The binder covers a mostly helical patch of CheX, a chemotaxis protein from Acidobacteriota, along with a short strand and neighbouring loops. Every structure and binding effect described here comes from computation, not from measurement.

Target: MTPKHEEIHDLSLPQVRQACRAALLEVLETMFFELPAADLEVVDAPEVSSCLIRAGFHGSANGAMQLAISCRICCRLAASFLGKETDEVSLPEKCSTARELANMLCGASLSRLKPHGRMTIETPQSIEAPAADSGPWLRYPLEGGFIDVALRYGEGL

Starting binder: SEVEKKRRRVRKKAEELVRRVKKLMEKSEDGELASLLRILERILKSVEEGADEETLEKFEAMLQFVNRMVRFWWEWIMN

The binder's second and third helices make most of the contacts, while the loop after its first helix lies against the target's strand.

## Mutant 1: R38D

R38, on the binder's second helix, forms a salt bridge with target E100. Replacing it with aspartate makes predicted binding much weaker. D38 puts a negative charge beside E100, probably turning attraction into repulsion, and backbone hydrogen bonds to target R118 and I121 disappear too. The starting binder remains the best design so far.

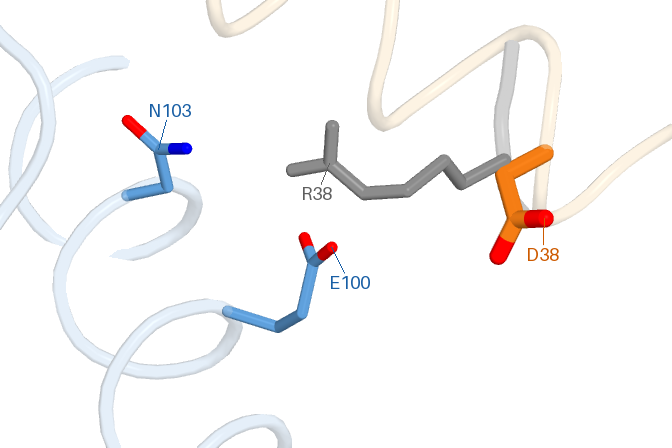
R38D near target E100 and N103, with the old side chain in gray, the new one in orange and target residues in blue. These views use one predicted model apiece and draw its polar contacts as dashes; the text counts only contacts that most of the models share.

## Mutant 2: R42K

Further along that helix, R42 rests against target F81 and L82. The lysine mutant comes out behind in the prediction. K42 keeps L82 but loses F81, and binder K27 loses its backbone hydrogen bond to target R118. Since the charge is unchanged, arginine's reach and flat tip may be what matters.

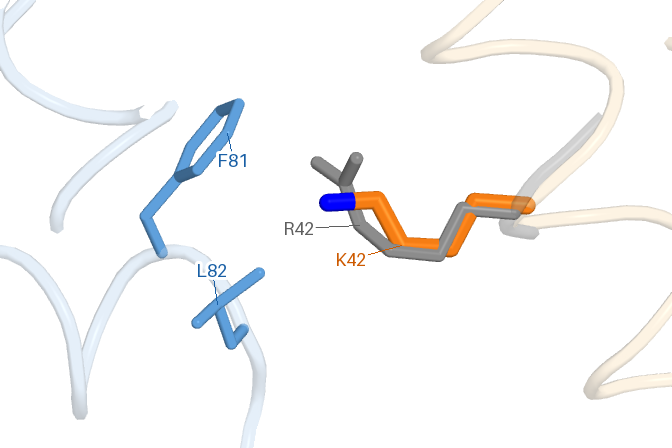
R42K beside target F81 and L82.

## Mutant 3: K58W and W76E

These replacements sit at opposite ends of the third helix, where K58 touches target F33 and W76 lies across target K114, P115, G117, R118 and M119. By the model, the pair is far less likely to bind, and its placement is uncertain. Trading a broad ring for a small charged group at 76 is a plausible cause, but the added bulk at 58 could also contribute.

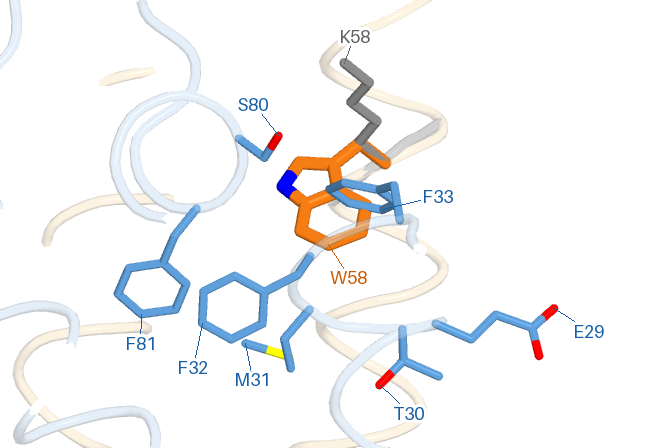
K58W laid onto the earlier pose, near target T30, M31, F33 and F81.

## Mutant 4: S35D and R68I

Binder S35 hydrogen-bonds to target E100 and touches N103. Binder R68 forms a salt bridge with target E26 and a hydrogen bond with S111, although it sits near the like-charged R112. Predicted binding falls sharply, and no reliable complex emerges. Aspartate could repel E100, and isoleucine can make neither of arginine's polar bonds, so either may be responsible.

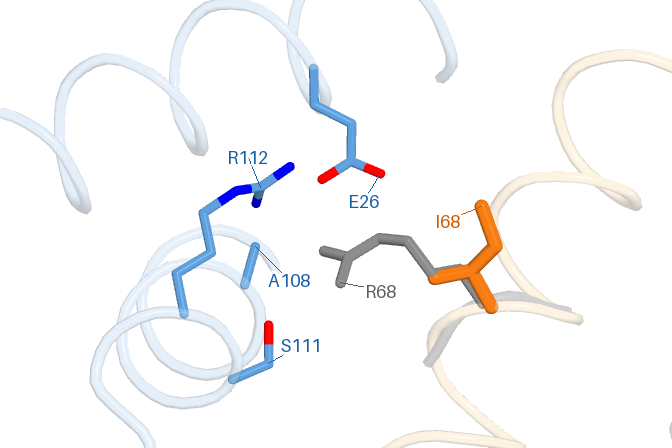
R68I laid onto the earlier pose, near target E26, S111 and R112.

## Mutant 5: I39M and F72S

In the binder, I39 nestles against target M31 and F81, and F72 covers target S111. This mutant finishes far behind in the prediction, without a trustworthy binding position. Serine gives up a large nonpolar surface and methionine is more flexible than isoleucine, but their effects cannot be separated.

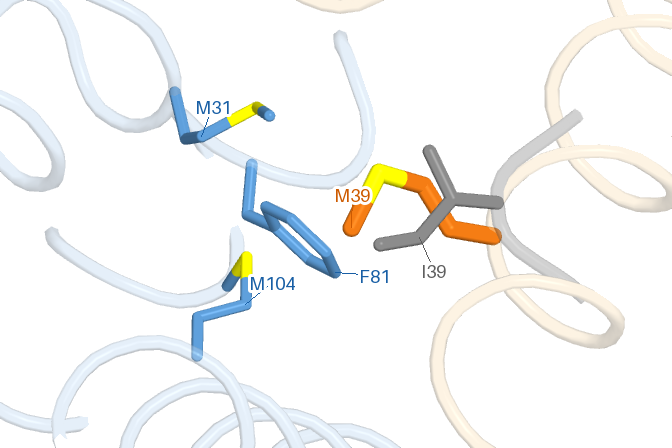
I39M near target M31, F81 and M104.

## Mutant 6: R42Y and F65I

R42 contacts target F81 and L82, while F65, midway along the third helix, sits among target E26, V27, M31, M104 and A108. The model rates the mutant much less likely to bind and cannot settle where it goes. Isoleucine may underfill that largely hydrophobic hollow, though losing R42 was already costly in mutant 2.

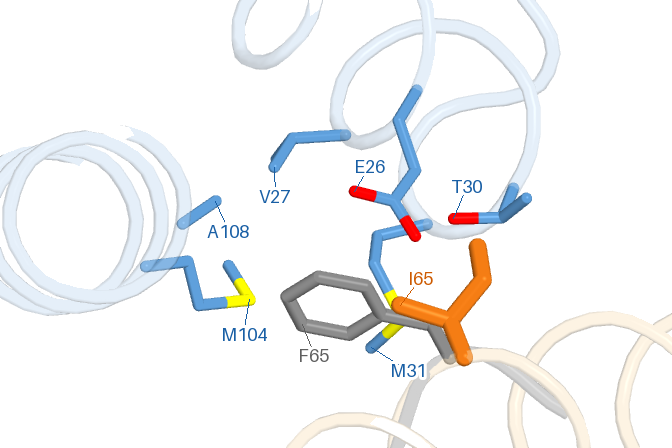
F65I laid onto the earlier pose, among target V27, M31, M104 and A108.

## Mutant 7: R68N and F72E

Both old residues contact target S111, and R68 also pairs with target E26. Predicted binding is far weaker, with the docking left in doubt. Asparagine cannot form the salt bridge and glutamate brings charge to a spot held by a nonpolar ring. Either could hurt.

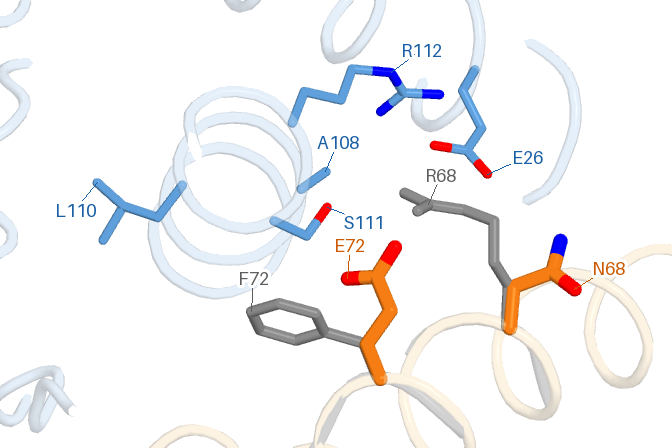
R68N and F72E laid onto the earlier pose, near target E26, S111 and R112.

## Mutant 8: A61M

A61, on the third helix, only grazes target T30 and F33. With methionine here, the binder comes out ahead in the prediction. M61 lies against target E29, T30 and F33, apparently filling space that alanine leaves open. This becomes the best design so far, and M61 is carried forward.

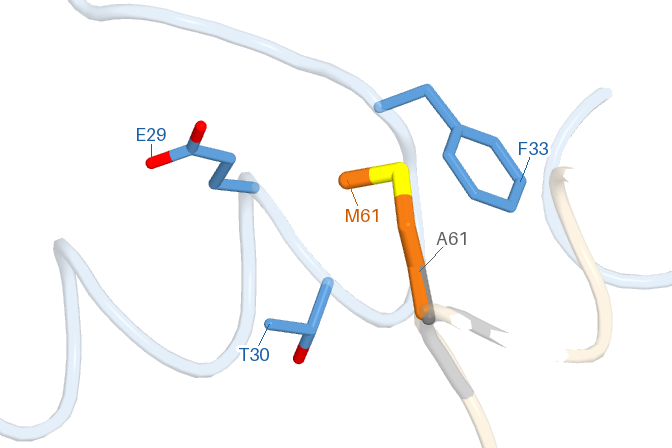
A61M beside target E29, T30 and F33.

## Mutant 9: M62W and F65M

Binder M62 touches target M31 and F33, next to F65 in its hollow around target V27, M104 and A108. Together the replacements leave the binder far less likely to bind, by the model, and no dependable arrangement appears. Tryptophan may crowd its site, or methionine may fill the hollow less well than a rigid ring.

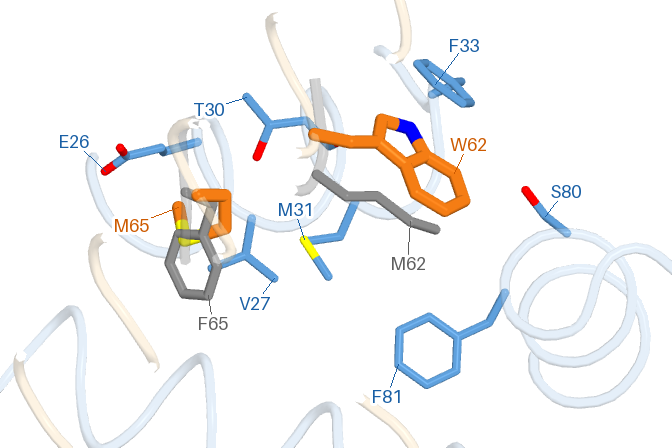
M62W and F65M near target V27, M31, F33 and F81.

## Mutant 10: D30Y

D30, in the binder's loop, touches target T120 and I121 and hydrogen-bonds to the I121 backbone. Tyrosine weakens predicted binding. Y30 bonds to the backbone of target M119 instead, and touches M119 and T120. The short aspartate's hold on I121 seems to suit this strand better.

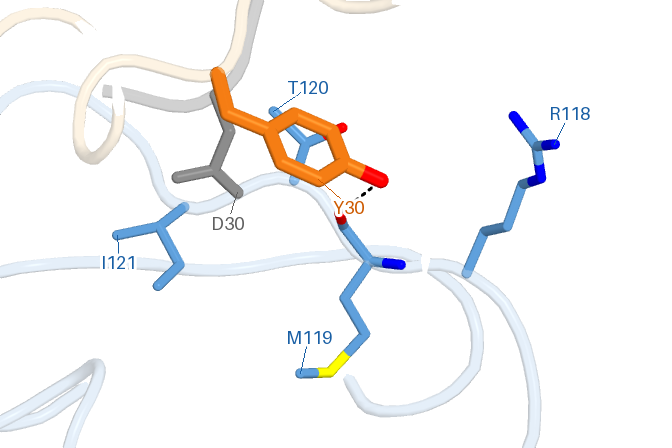
D30Y along target M119, T120 and I121.

## Mutant 11: R42F

In the best design so far, R42 hydrogen-bonds to the backbone of target F81 and leans on L82. Phenylalanine falls behind in the prediction. F42 keeps L82 but cannot donate that bond, which may outweigh the new contacts of binder E32 with target I121 and binder M62 with target F81.

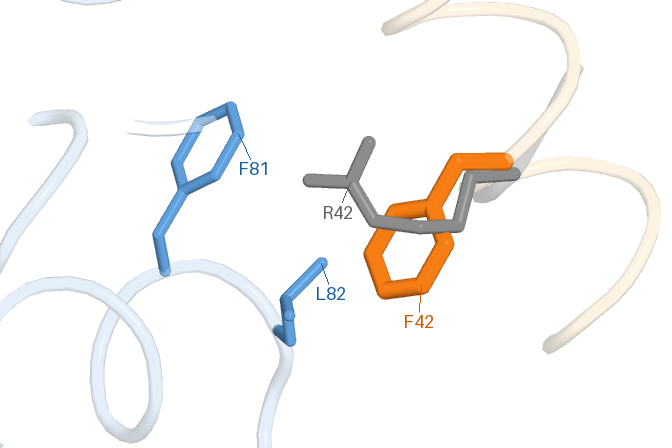
R42F beside target F81 and L82.

## Mutant 12: E32Q and M61E

E32, early in the second helix, only brushes target N103, M104, G107 and I121, while M61 rests on target E29, T30 and F33. The predicted result is much weaker binding. Q32 gains hydrogen bonds to N103 and packing with N103 and I121, but E61 retains only F33. Lost packing and a negative charge near E29 make 61 the likelier culprit, though neither replacement is tested alone.

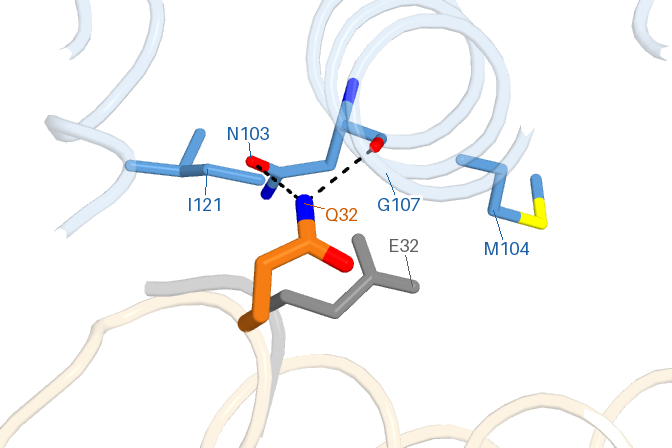
E32Q near target N103, M104, G107 and I121.

## Mutant 13: R42E

This replacement reverses the charge of R42, which contacts target L82 and the F81 backbone. By the model, binding becomes far less likely. E42 makes no lasting contact with the target. Lysine and phenylalanine at least keep L82, which may explain their smaller predicted losses.

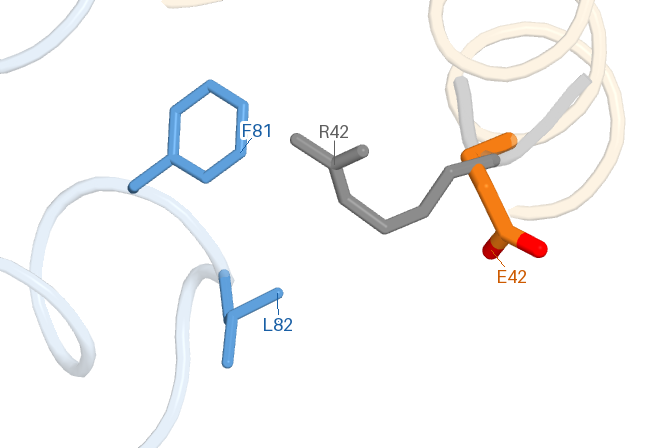
R42E near target F81 and L82.

## Mutant 14: F72L

Leucine replaces the binder ring that covers target S111. The mutant lands far behind in the prediction. Yet L72 still touches S111, and contacts appear elsewhere with target N103, G117 and R118. The contacts do not explain this loss.

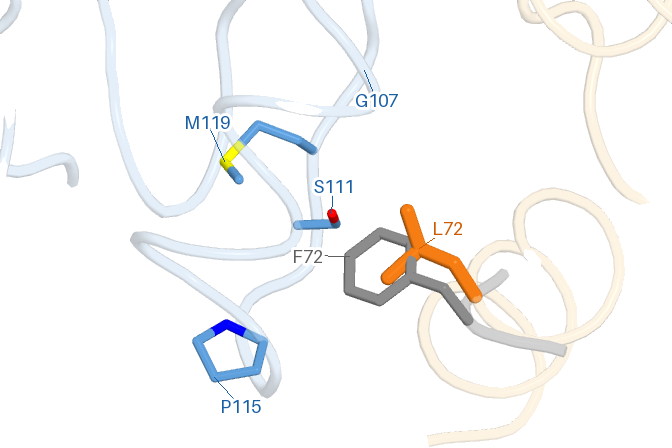
F72L near target G107, S111, P115 and M119.

## Mutant 15: E32L and S35T

Binder E32 has only glancing contact around target M104 and I121, and S35, a turn away, bonds to target E100 and touches N103. Predicted binding is stronger for the pair. L32 settles against M104 and I121, while T35 hydrogen-bonds to both E100 and N103 and also reaches M104. Elsewhere, binder G31, F72 and W73 pick up target N103, K114 and G107, respectively.

Covering nonpolar surface while keeping a hydroxyl for the polar neighbours probably helps, although the credit cannot be divided. Both replacements join M61 in the best design so far.

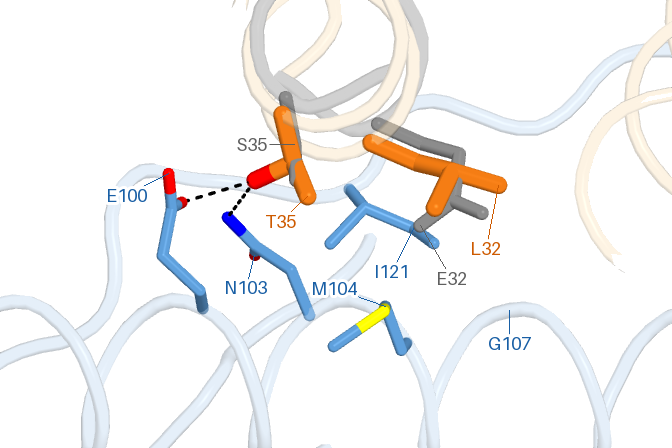
E32L and S35T near target E100, N103, M104 and I121.

## Mutant 16: M62Q and F72I

Binder M62 lies on target M31 and F33, and F72 now touches target S111 and K114. Predicted binding is essentially unchanged. Q62 keeps both neighbours and adds a hydrogen bond to the M31 backbone. I72 keeps only S111, and binder I77 loses target R118. A gain may offset a loss, or both replacements may be tolerated here. Neither is carried forward.

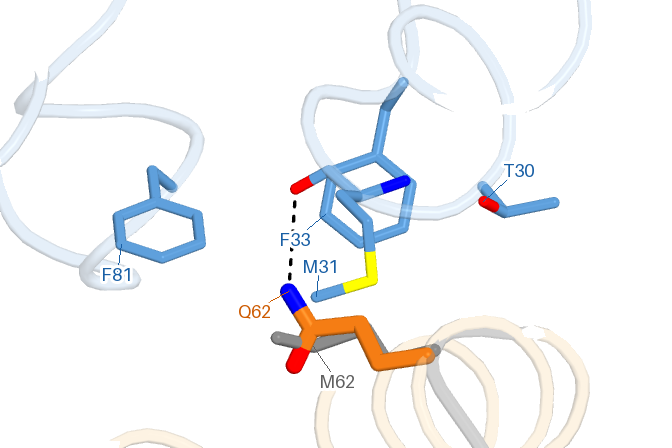
M62Q near target T30, M31, F33 and F81.

## What this target wants

The best design overall is mutant 15, carrying E32L, S35T and A61M. It comes out far ahead of the starting binder in the prediction, with a confidently modelled interface.

Final binder: SEVEKKRRRVRKKAEELVRRVKKLMEKSEDGLLATLLRILERILKSVEEGADEETLEKFEMMLQFVNRMVRFWWEWIMN

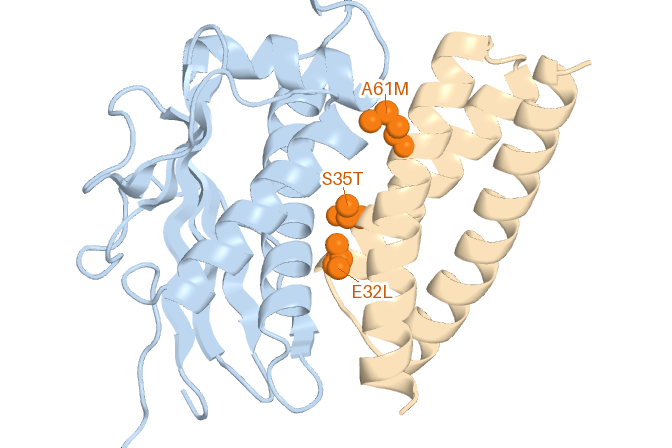
The final complex, with the target in pale blue, the binder in pale orange and the replaced side chains as orange spheres.

The predictions favor nonpolar side chains where the starting binder hardly reaches the target: methionine at 61 against target T30 and F33, and leucine at 32 against target M104 and I121, the latter tested only alongside threonine at 35. They also favor specific polar partners, namely R38 and a hydroxyl at 35 for target E100, R42 for the target F81 backbone, and D30 for the target I121 backbone.

Binder I39, F65 and W76 supply nonpolar packing and R68 pairs with target E26. They are sensible to keep, although each is changed only in double mutants. Phenylalanine is the safest choice at 72, where leucine fares badly in the model but isoleucine is tolerated alongside Q62.

Above all, the predictions argue against acidic residues at 38 and 42, and less directly at 35 and 61. Extra contacts are no guarantee either, since several mutants gain them and still lose predicted binding.